# Side-chain recognition in a nanobody against pyridoxamine 5'-phosphate oxidase

The starting design is a nanobody that sits across a helix and neighboring strands and loops of pyridoxamine 5'-phosphate oxidase from Gammaproteobacteria. All structures and binding outcomes here are computed, and none is measured.

Target: MTASTKLKVSEKSQLDAEAITAYLHEALVPLRLAVVGSDGCPLVASHWFEFRHQKIYCVLHEDALVAKRLQATGCCGFEVAHESMPYRGVRGQADVALLDGDAVAQLRQLFARYGIREQSKLAQWLLGRGDEERLVCLTPRWITGWDYSQRMSDAR

Starting nanobody: QVQLQESGGGLVEAGGSLRLSCLGSGLISSLNVVGWFRQAPGKEREFVASIDISDGVLNYADSVKGRFTISRDNAKNTVYLQMSSLKPEDTAVYYCAGLTFRGKEVWGQGTQVTVSS

Co-folded model of the target and the binder:
């Protein structure tokens, strides 16, 4: 059933689903994951991401504290936002699954998306630890977006 | 934007210790990963150790596991490589390298480590 994963855009969103989808396909800023730490205090980590089929994909090392917390809680907050003017972004909450999928294949797609030369020494090292990486899938529970480009353009 | 500068290399006897430093000119926290590589004369540059900046995950080459420790100090904007139980085969130029979230690879100029037998 292809319609089961439509984006759940918040009533408060400035952007509609089409604009949010376009933003997530185009943005090359990292995604911020927010997870609940074991002491109840949140943790935030940055990751490359790819949006496809209404879901967000990341690759995380299985020993990372964030990966362990995601496995324990099954959910996260997330944000993808530009760090400079004009300020644009999306944020939301997601159900999280750590998949048995091919994390190395996803990592190569992330390298291509972010312009990382796969043959660089650091990229090759990251690919070489692929057996220790997990494919992480975020399914948005809700998502909201903002775009202050018009307001900043009007101010000039 | 981030530039990396190594220091702490030198001559040391086998069994000795050295600590290498990798100082960033911009925030190292803006990098996805920072690592150390080394290159001995006539050999290819090889991985030594890395730290994932957001997650803190550490990785080591098998040849240095148990002898080298990578760490960072956010207040000093520095990544360290603590080398212990040094062997003559650890002799190399050591490079600090980082990969930004925007896919830019940055390298330091290298620091020589020489381990005498």

Numbering is sequential along each chain, not by an antibody scheme. Binder F37, F47 and W107, all in the framework, cover the target helix carrying K121, L122 and W125. In CDR2, D52 forms a salt bridge with target R129. In CDR3, L99 lies against target W48, I116 and L122, while F101 rests on P30, S46 and H47. Each step modifies the incumbent, the best design so far, and is compared with it.

## Step 1: V57I and F101L

For the V57I/F101L variant, the predicted strength of binding shrinks sharply. In CDR2, I57 keeps target H61 but trades A64 for D63. L101 keeps the backbone hydrogen bond to target W48 but loses H47. Lost ring surface may matter, though the pair obscures the cause, and the starting design stays.

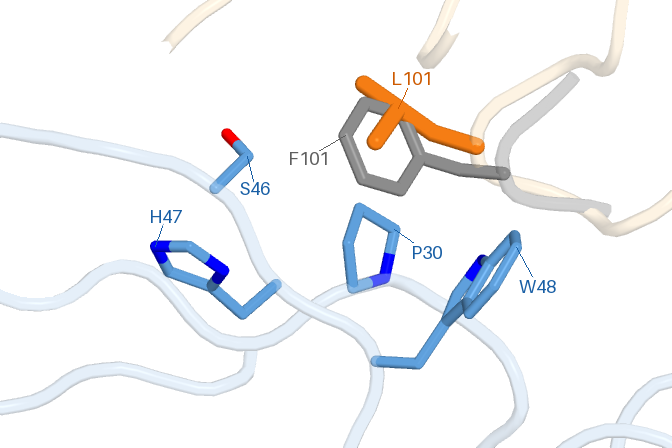
F101L beside target P30, S46, H47 and W48, with the old side chain gray, the new one orange and the target blue. These views use one predicted model apiece and draw its polar contacts as dashes; the description keeps to bonds found in a majority of the models.

## Step 2: S54R

Against this target, S54R is predicted to be strongly unfavorable. The CDR2 serine hydrogen-bonds to the backbone of target S46, whereas the arginine variant yields no reliable pose. Positive charge near target R129 is a possible cause, but there are no contacts to confirm it.

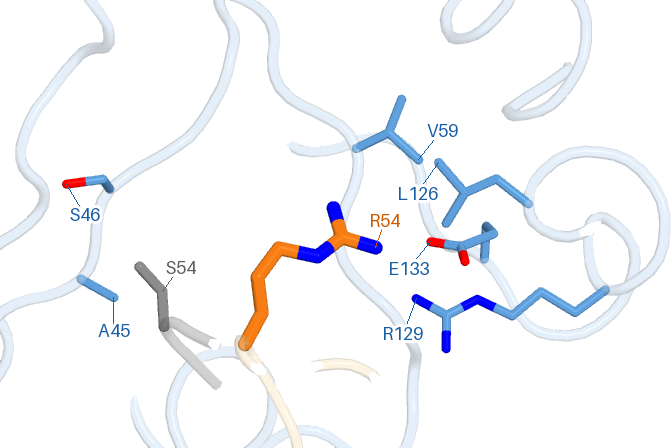
S54R near target A45, S46, R129 and E133.

## Step 3: D55E

Taken on its own, D55E appears to favor binding in the model. The CDR2 aspartate touches only target A64. Glutamate also reaches H47 and V66 and hydrogen-bonds to H47. One extra methylene seems to bring the same charge within reach of a polar partner, and this variant becomes the incumbent.

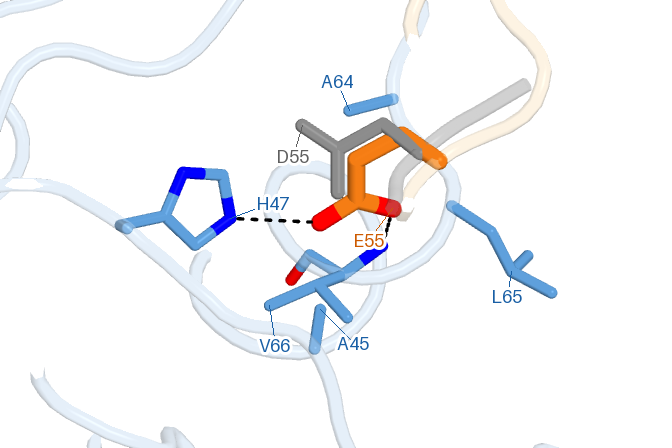
D55E among target H47, A64 and V66.

## Step 4: N32K and V57L

Checked in silico, N32K with V57L looks like a downgrade. In CDR1, lysine lies against target W48 as asparagine does. L57 adds target D63 to H61 and A64, while binder L99 loses L122. These mixed changes do not clearly explain the decline, and the incumbent stays.

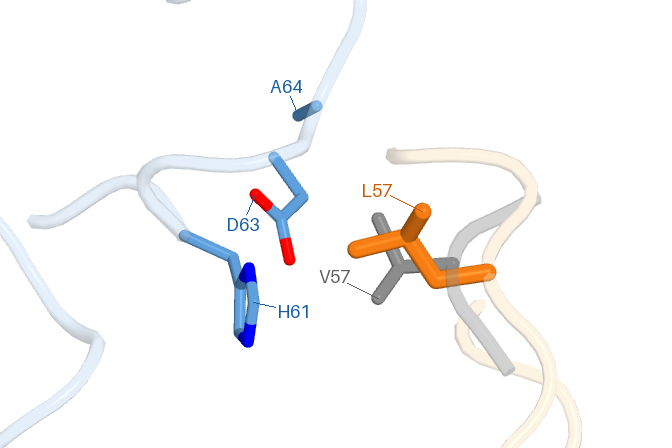
V57L beside target H61, D63 and A64.

## Step 5: G98L and L99I

Relative to the incumbent, G98L with L99I is predicted to be far worse. Both CDR3 positions keep their neighbors: 98 grazes target L122, and 99 meets W48, I116 and L122. Elsewhere, however, binder N32, F37 and S54 lose contacts. Replacing glycine, or branching closer to the backbone at 99, may shift the loop.

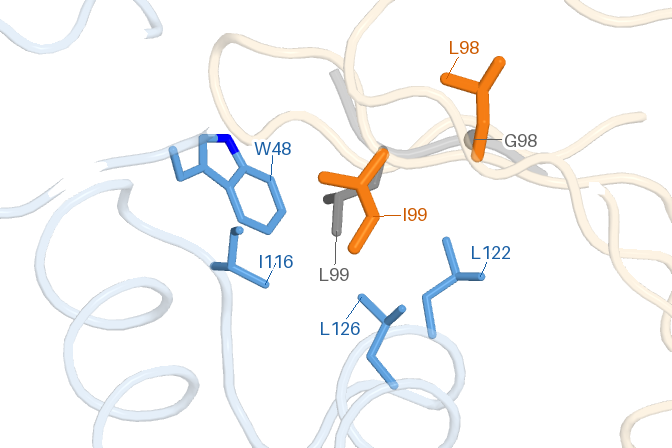
G98L and L99I near target W48, I116 and L122.

## Step 6: L99V and R102P

For the L99V/R102P variant, computed binding weakens greatly. Valine retains leucine's target partners with a shorter side chain. In CDR3, R102 contacts target V29 and forms a salt bridge with E83, while proline merely brushes L28 and Y114. Looser packing, the missing charge or a stiffer backbone could each contribute.

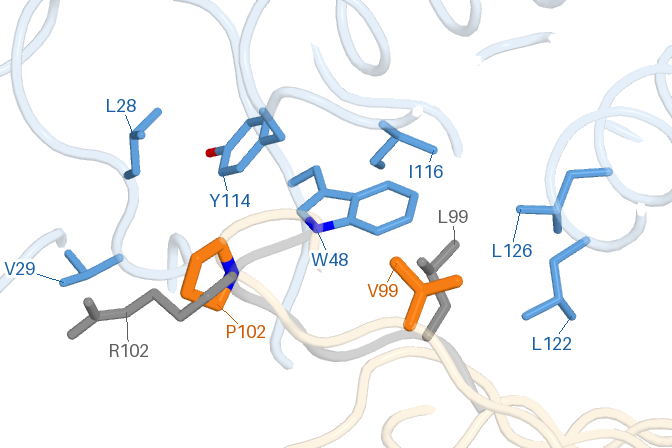
L99V and R102P near target L28, V29, W48, Y114 and L122.

## Step 7: S54N and L99V

The pairing of S54N and L99V is unfavorable in the prediction. N54 preserves the hydrogen bond to the target S46 backbone and adds A45, but binder E55 loses its packing against H47. V99 again keeps the same neighbors. Its presence in both declines suggests, without proving, that valine fills this site less well.

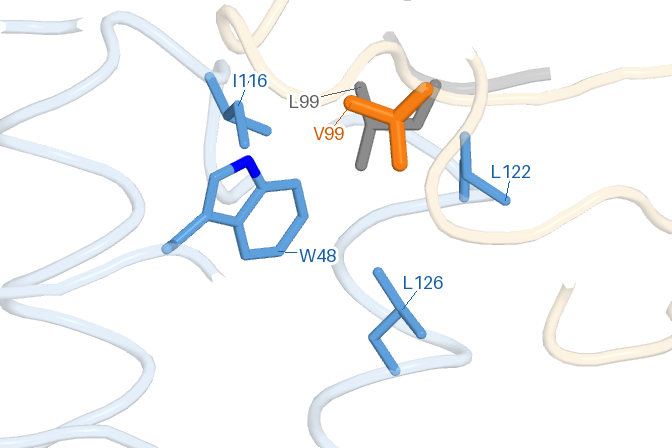
L99V among target W48, I116, L122 and L126.

## Step 8: L99F and T100I

Taken together, L99F and T100I appear to strongly disfavor binding in the model. In the incumbent, L99 sits among hydrophobic target side chains and its CDR3 neighbor T100 hardly reaches W48. The variant has no dependable pose, so crowding by the added bulk is only a conjecture.

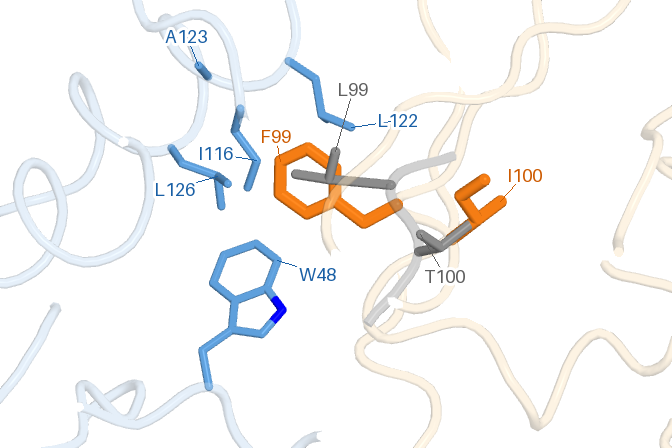
L99F and T100I near target W48, I116 and L122.

## Step 9: F101V and G103I

Checked computationally, F101V with G103I looks like a major downgrade. The pair removes the ring lying on target P30 and S46 and adds a branched side chain where CDR3 skims Y114, G115 and I116. No trustworthy pose emerges, and neither replacement can be singled out.

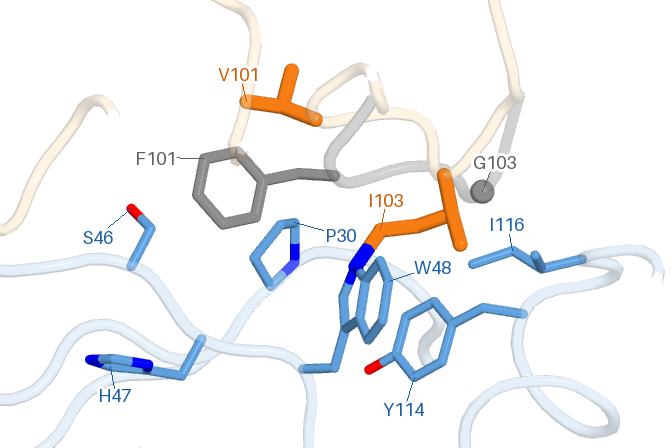
F101V and G103I near target P30, S46, Y114 and I116.

## Step 10: N32K and K104P

Compared with the incumbent, N32K with K104P is predicted to be better. Position 32 still lies against target W48, and 104, in CDR3, has no stable contact before or after. Elsewhere, binder F101 gains target H47 and W48, and E55 bonds to the H61 backbone, although other contacts lapse, including the R102 salt bridge to target E83. Proline may settle the loop, but its effect is not isolated. Both replacements are carried forward.

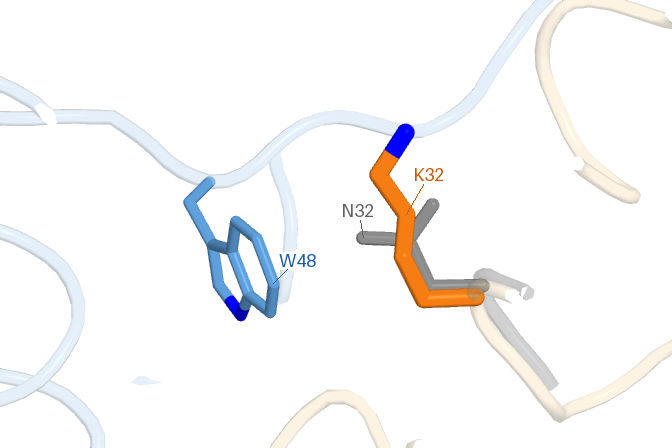
N32K beside target W48.

## Step 11: V57L

For the V57L variant, the predicted strength of binding persists, about unchanged. Leucine adds target D63 to valine's H61 and A64, while binder E55 and N59 lose hydrogen bonds to target H47 and R129. The gain and losses may cancel, and the incumbent keeps valine.

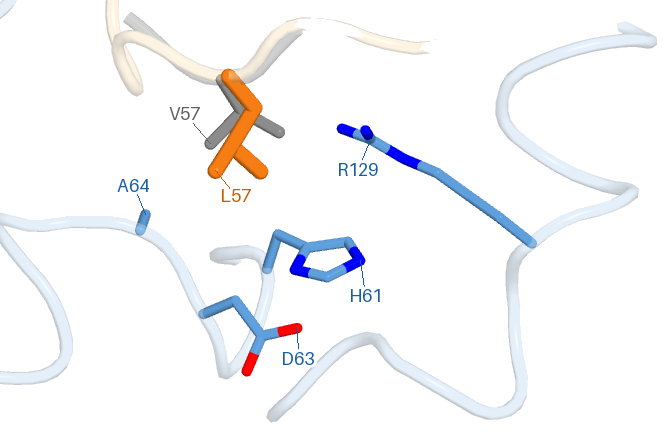
V57L near target H61, D63, A64 and R129.

## Step 12: F101L

At this interface, F101L is computed to be highly unfavorable. Phenylalanine spans target P30, S46, H47 and W48. Leucine retains P30, W48 and the backbone hydrogen bond but loses S46 and H47, and binder S54 and E55 lose their hydrogen bonds to those same residues. This single replacement suggests that the flat ring supplies a fit that hydrophobicity alone cannot.

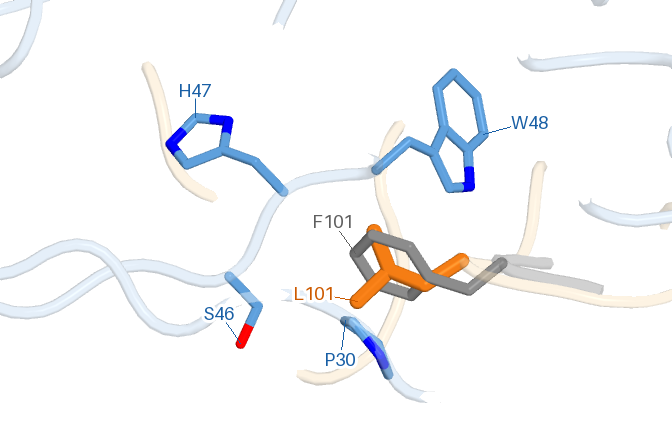
F101L against target P30, S46, H47 and W48.

## Step 13: S54A and L99F

Taken as a pair, S54A and L99F appear to disfavor predicted binding strongly. Alanine gives up the hydrogen bond to the target S46 backbone. F99 extends beyond target W48 and L122 to F111, I116, A123 and L126, yet binder E105 loses its bonds to the K121 and L122 backbone. The ring may displace its surroundings, so more contact need not mean a better fit.

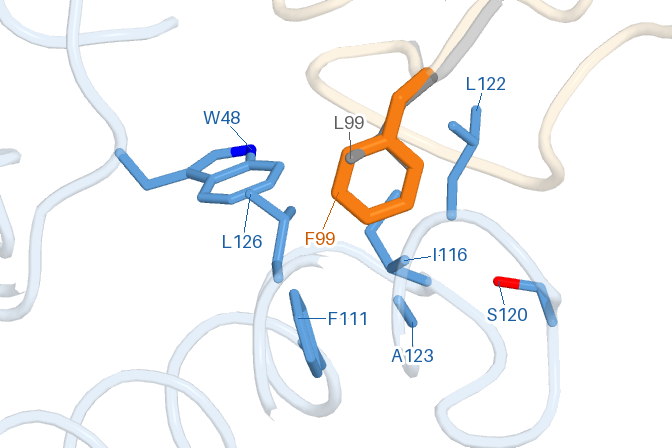
L99F among target W48, F111, I116, L122 and L126.

## Step 14: N59W

Checked in silico, N59W looks like a wash. The CDR2 asparagine lies against target W125 and hydrogen-bonds to R129. Tryptophan keeps W125, adds H61 and bonds to E132 instead. The exchange seems roughly even, and the incumbent retains asparagine.

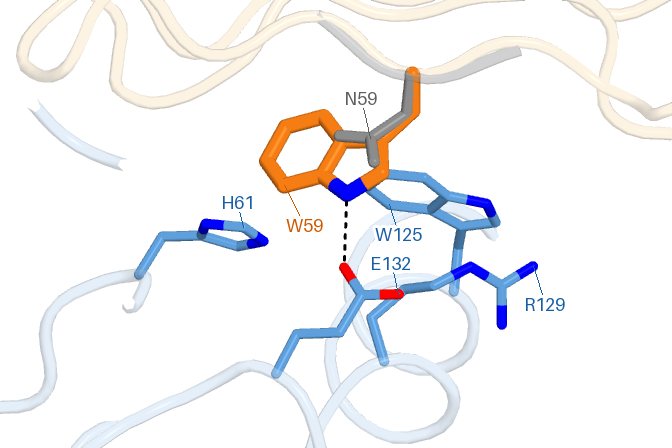
N59W near target H61, W125, R129 and E132.

## Step 15: K32S and G98E

Set against the incumbent, K32S with G98E is predicted to be much worse. Serine shortens the side chain resting on target W48, and glutamate introduces charge where glycine grazes hydrophobic L122. Either could be costly, but the variant gives no credible pose from which to judge.

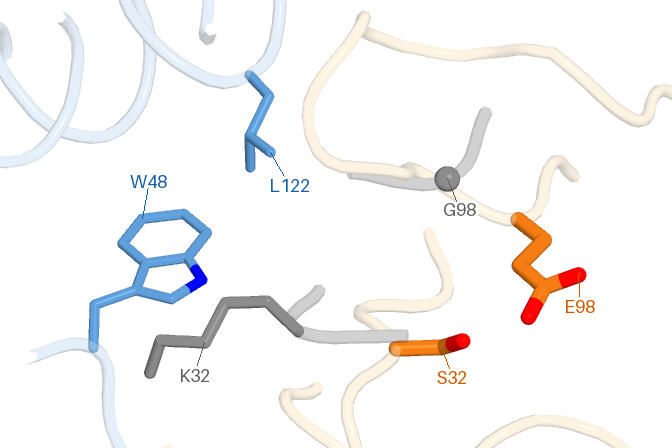
K32S and G98E near target W48 and L122.

## Step 16: S54Y and V57L

For the S54Y/V57L variant, the predicted strength of binding grows. Tyrosine exchanges serine's hydrogen bond for packing against target A45 and S46, and leucine again adds D63. Binder V33 gains target W125, while E55 loses its bond to H47. Since V57L alone is neutral on this incumbent, the ring lying along the strand is the likelier source of the gain, though the two may cooperate. Both are carried forward.

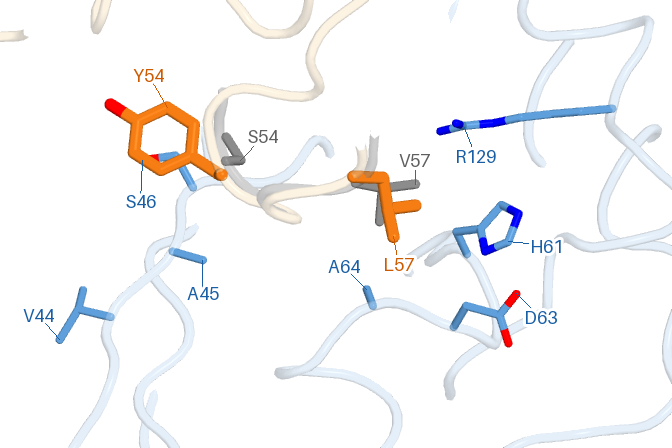
S54Y and V57L near target A45, S46, H61, D63 and A64.

## Step 17: E55W and G98A

The combination of E55W and G98A is markedly unfavorable in the model. Tryptophan reaches more of the target, including L43, A45 and V66, and bonds to H47. It also forfeits glutamate's salt bridge with R129 and bond to the H61 backbone, and binder L57 loses target D63 and A64. A98, like glycine, only grazes target L122. Lost polar pairing or a less flexible CDR3 could be responsible, and the incumbent stands.

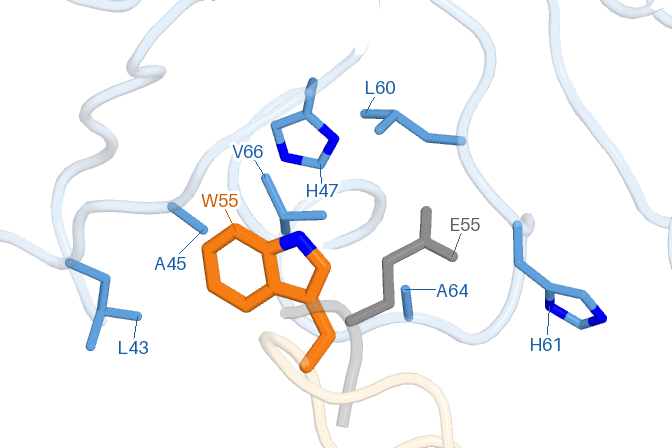
E55W among target L43, A45, H47, H61, A64 and V66.

## The resulting design

The best design is that of step 16, carrying N32K, S54Y, D55E, V57L and K104P. It is predicted to bind far better than the start, with a confidently modelled interface.

Final nanobody: QVQLQESGGGLVEAGGSLRLSCLGSGLISSLKVVGWFRQAPGKEREFVASIDIYEGLLNYADSVKGRFTISRDNAKNTVYLQMSSLKPEDTAVYYCAGLTFRGPEVWGQGTQVTVSS

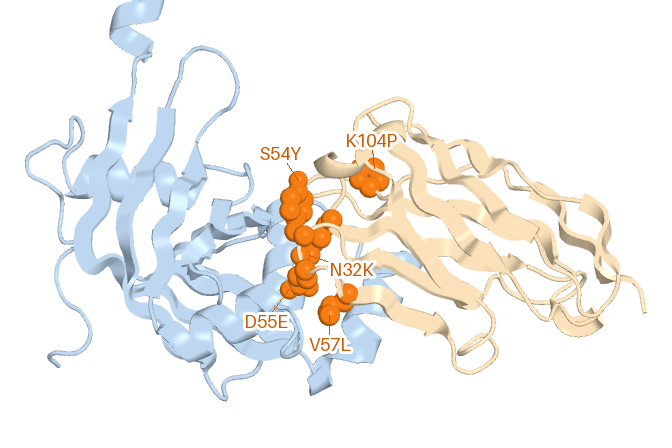
The final complex, with the target pale blue, the binder pale orange and side chains that differ from the start as orange spheres.

## What this target wants from a binder

The predictions favor an aromatic ring at binder 101, spanning target P30 and S46 to W48, and leucine at 99, between W48 and L122. Throughout, framework F37, F47 and W107 cover the target helix, and the final CDR3 also bonds to it through E105.

In CDR2, they favor glutamate's reach at 55, which joins D52 in pairing with target R129 despite the like charge of E133 nearby, and tyrosine at 54 alongside leucine at 57. Position 59 accepts asparagine or tryptophan. K32 and P104 are favored as a pair.

The clearest replacements to avoid are arginine at 54 and leucine at 101. Every variant that replaces G98 or L99 also fares worse, although always with a second change. The models reward a side chain that fits without unsettling its neighbors over one that simply touches more of the target.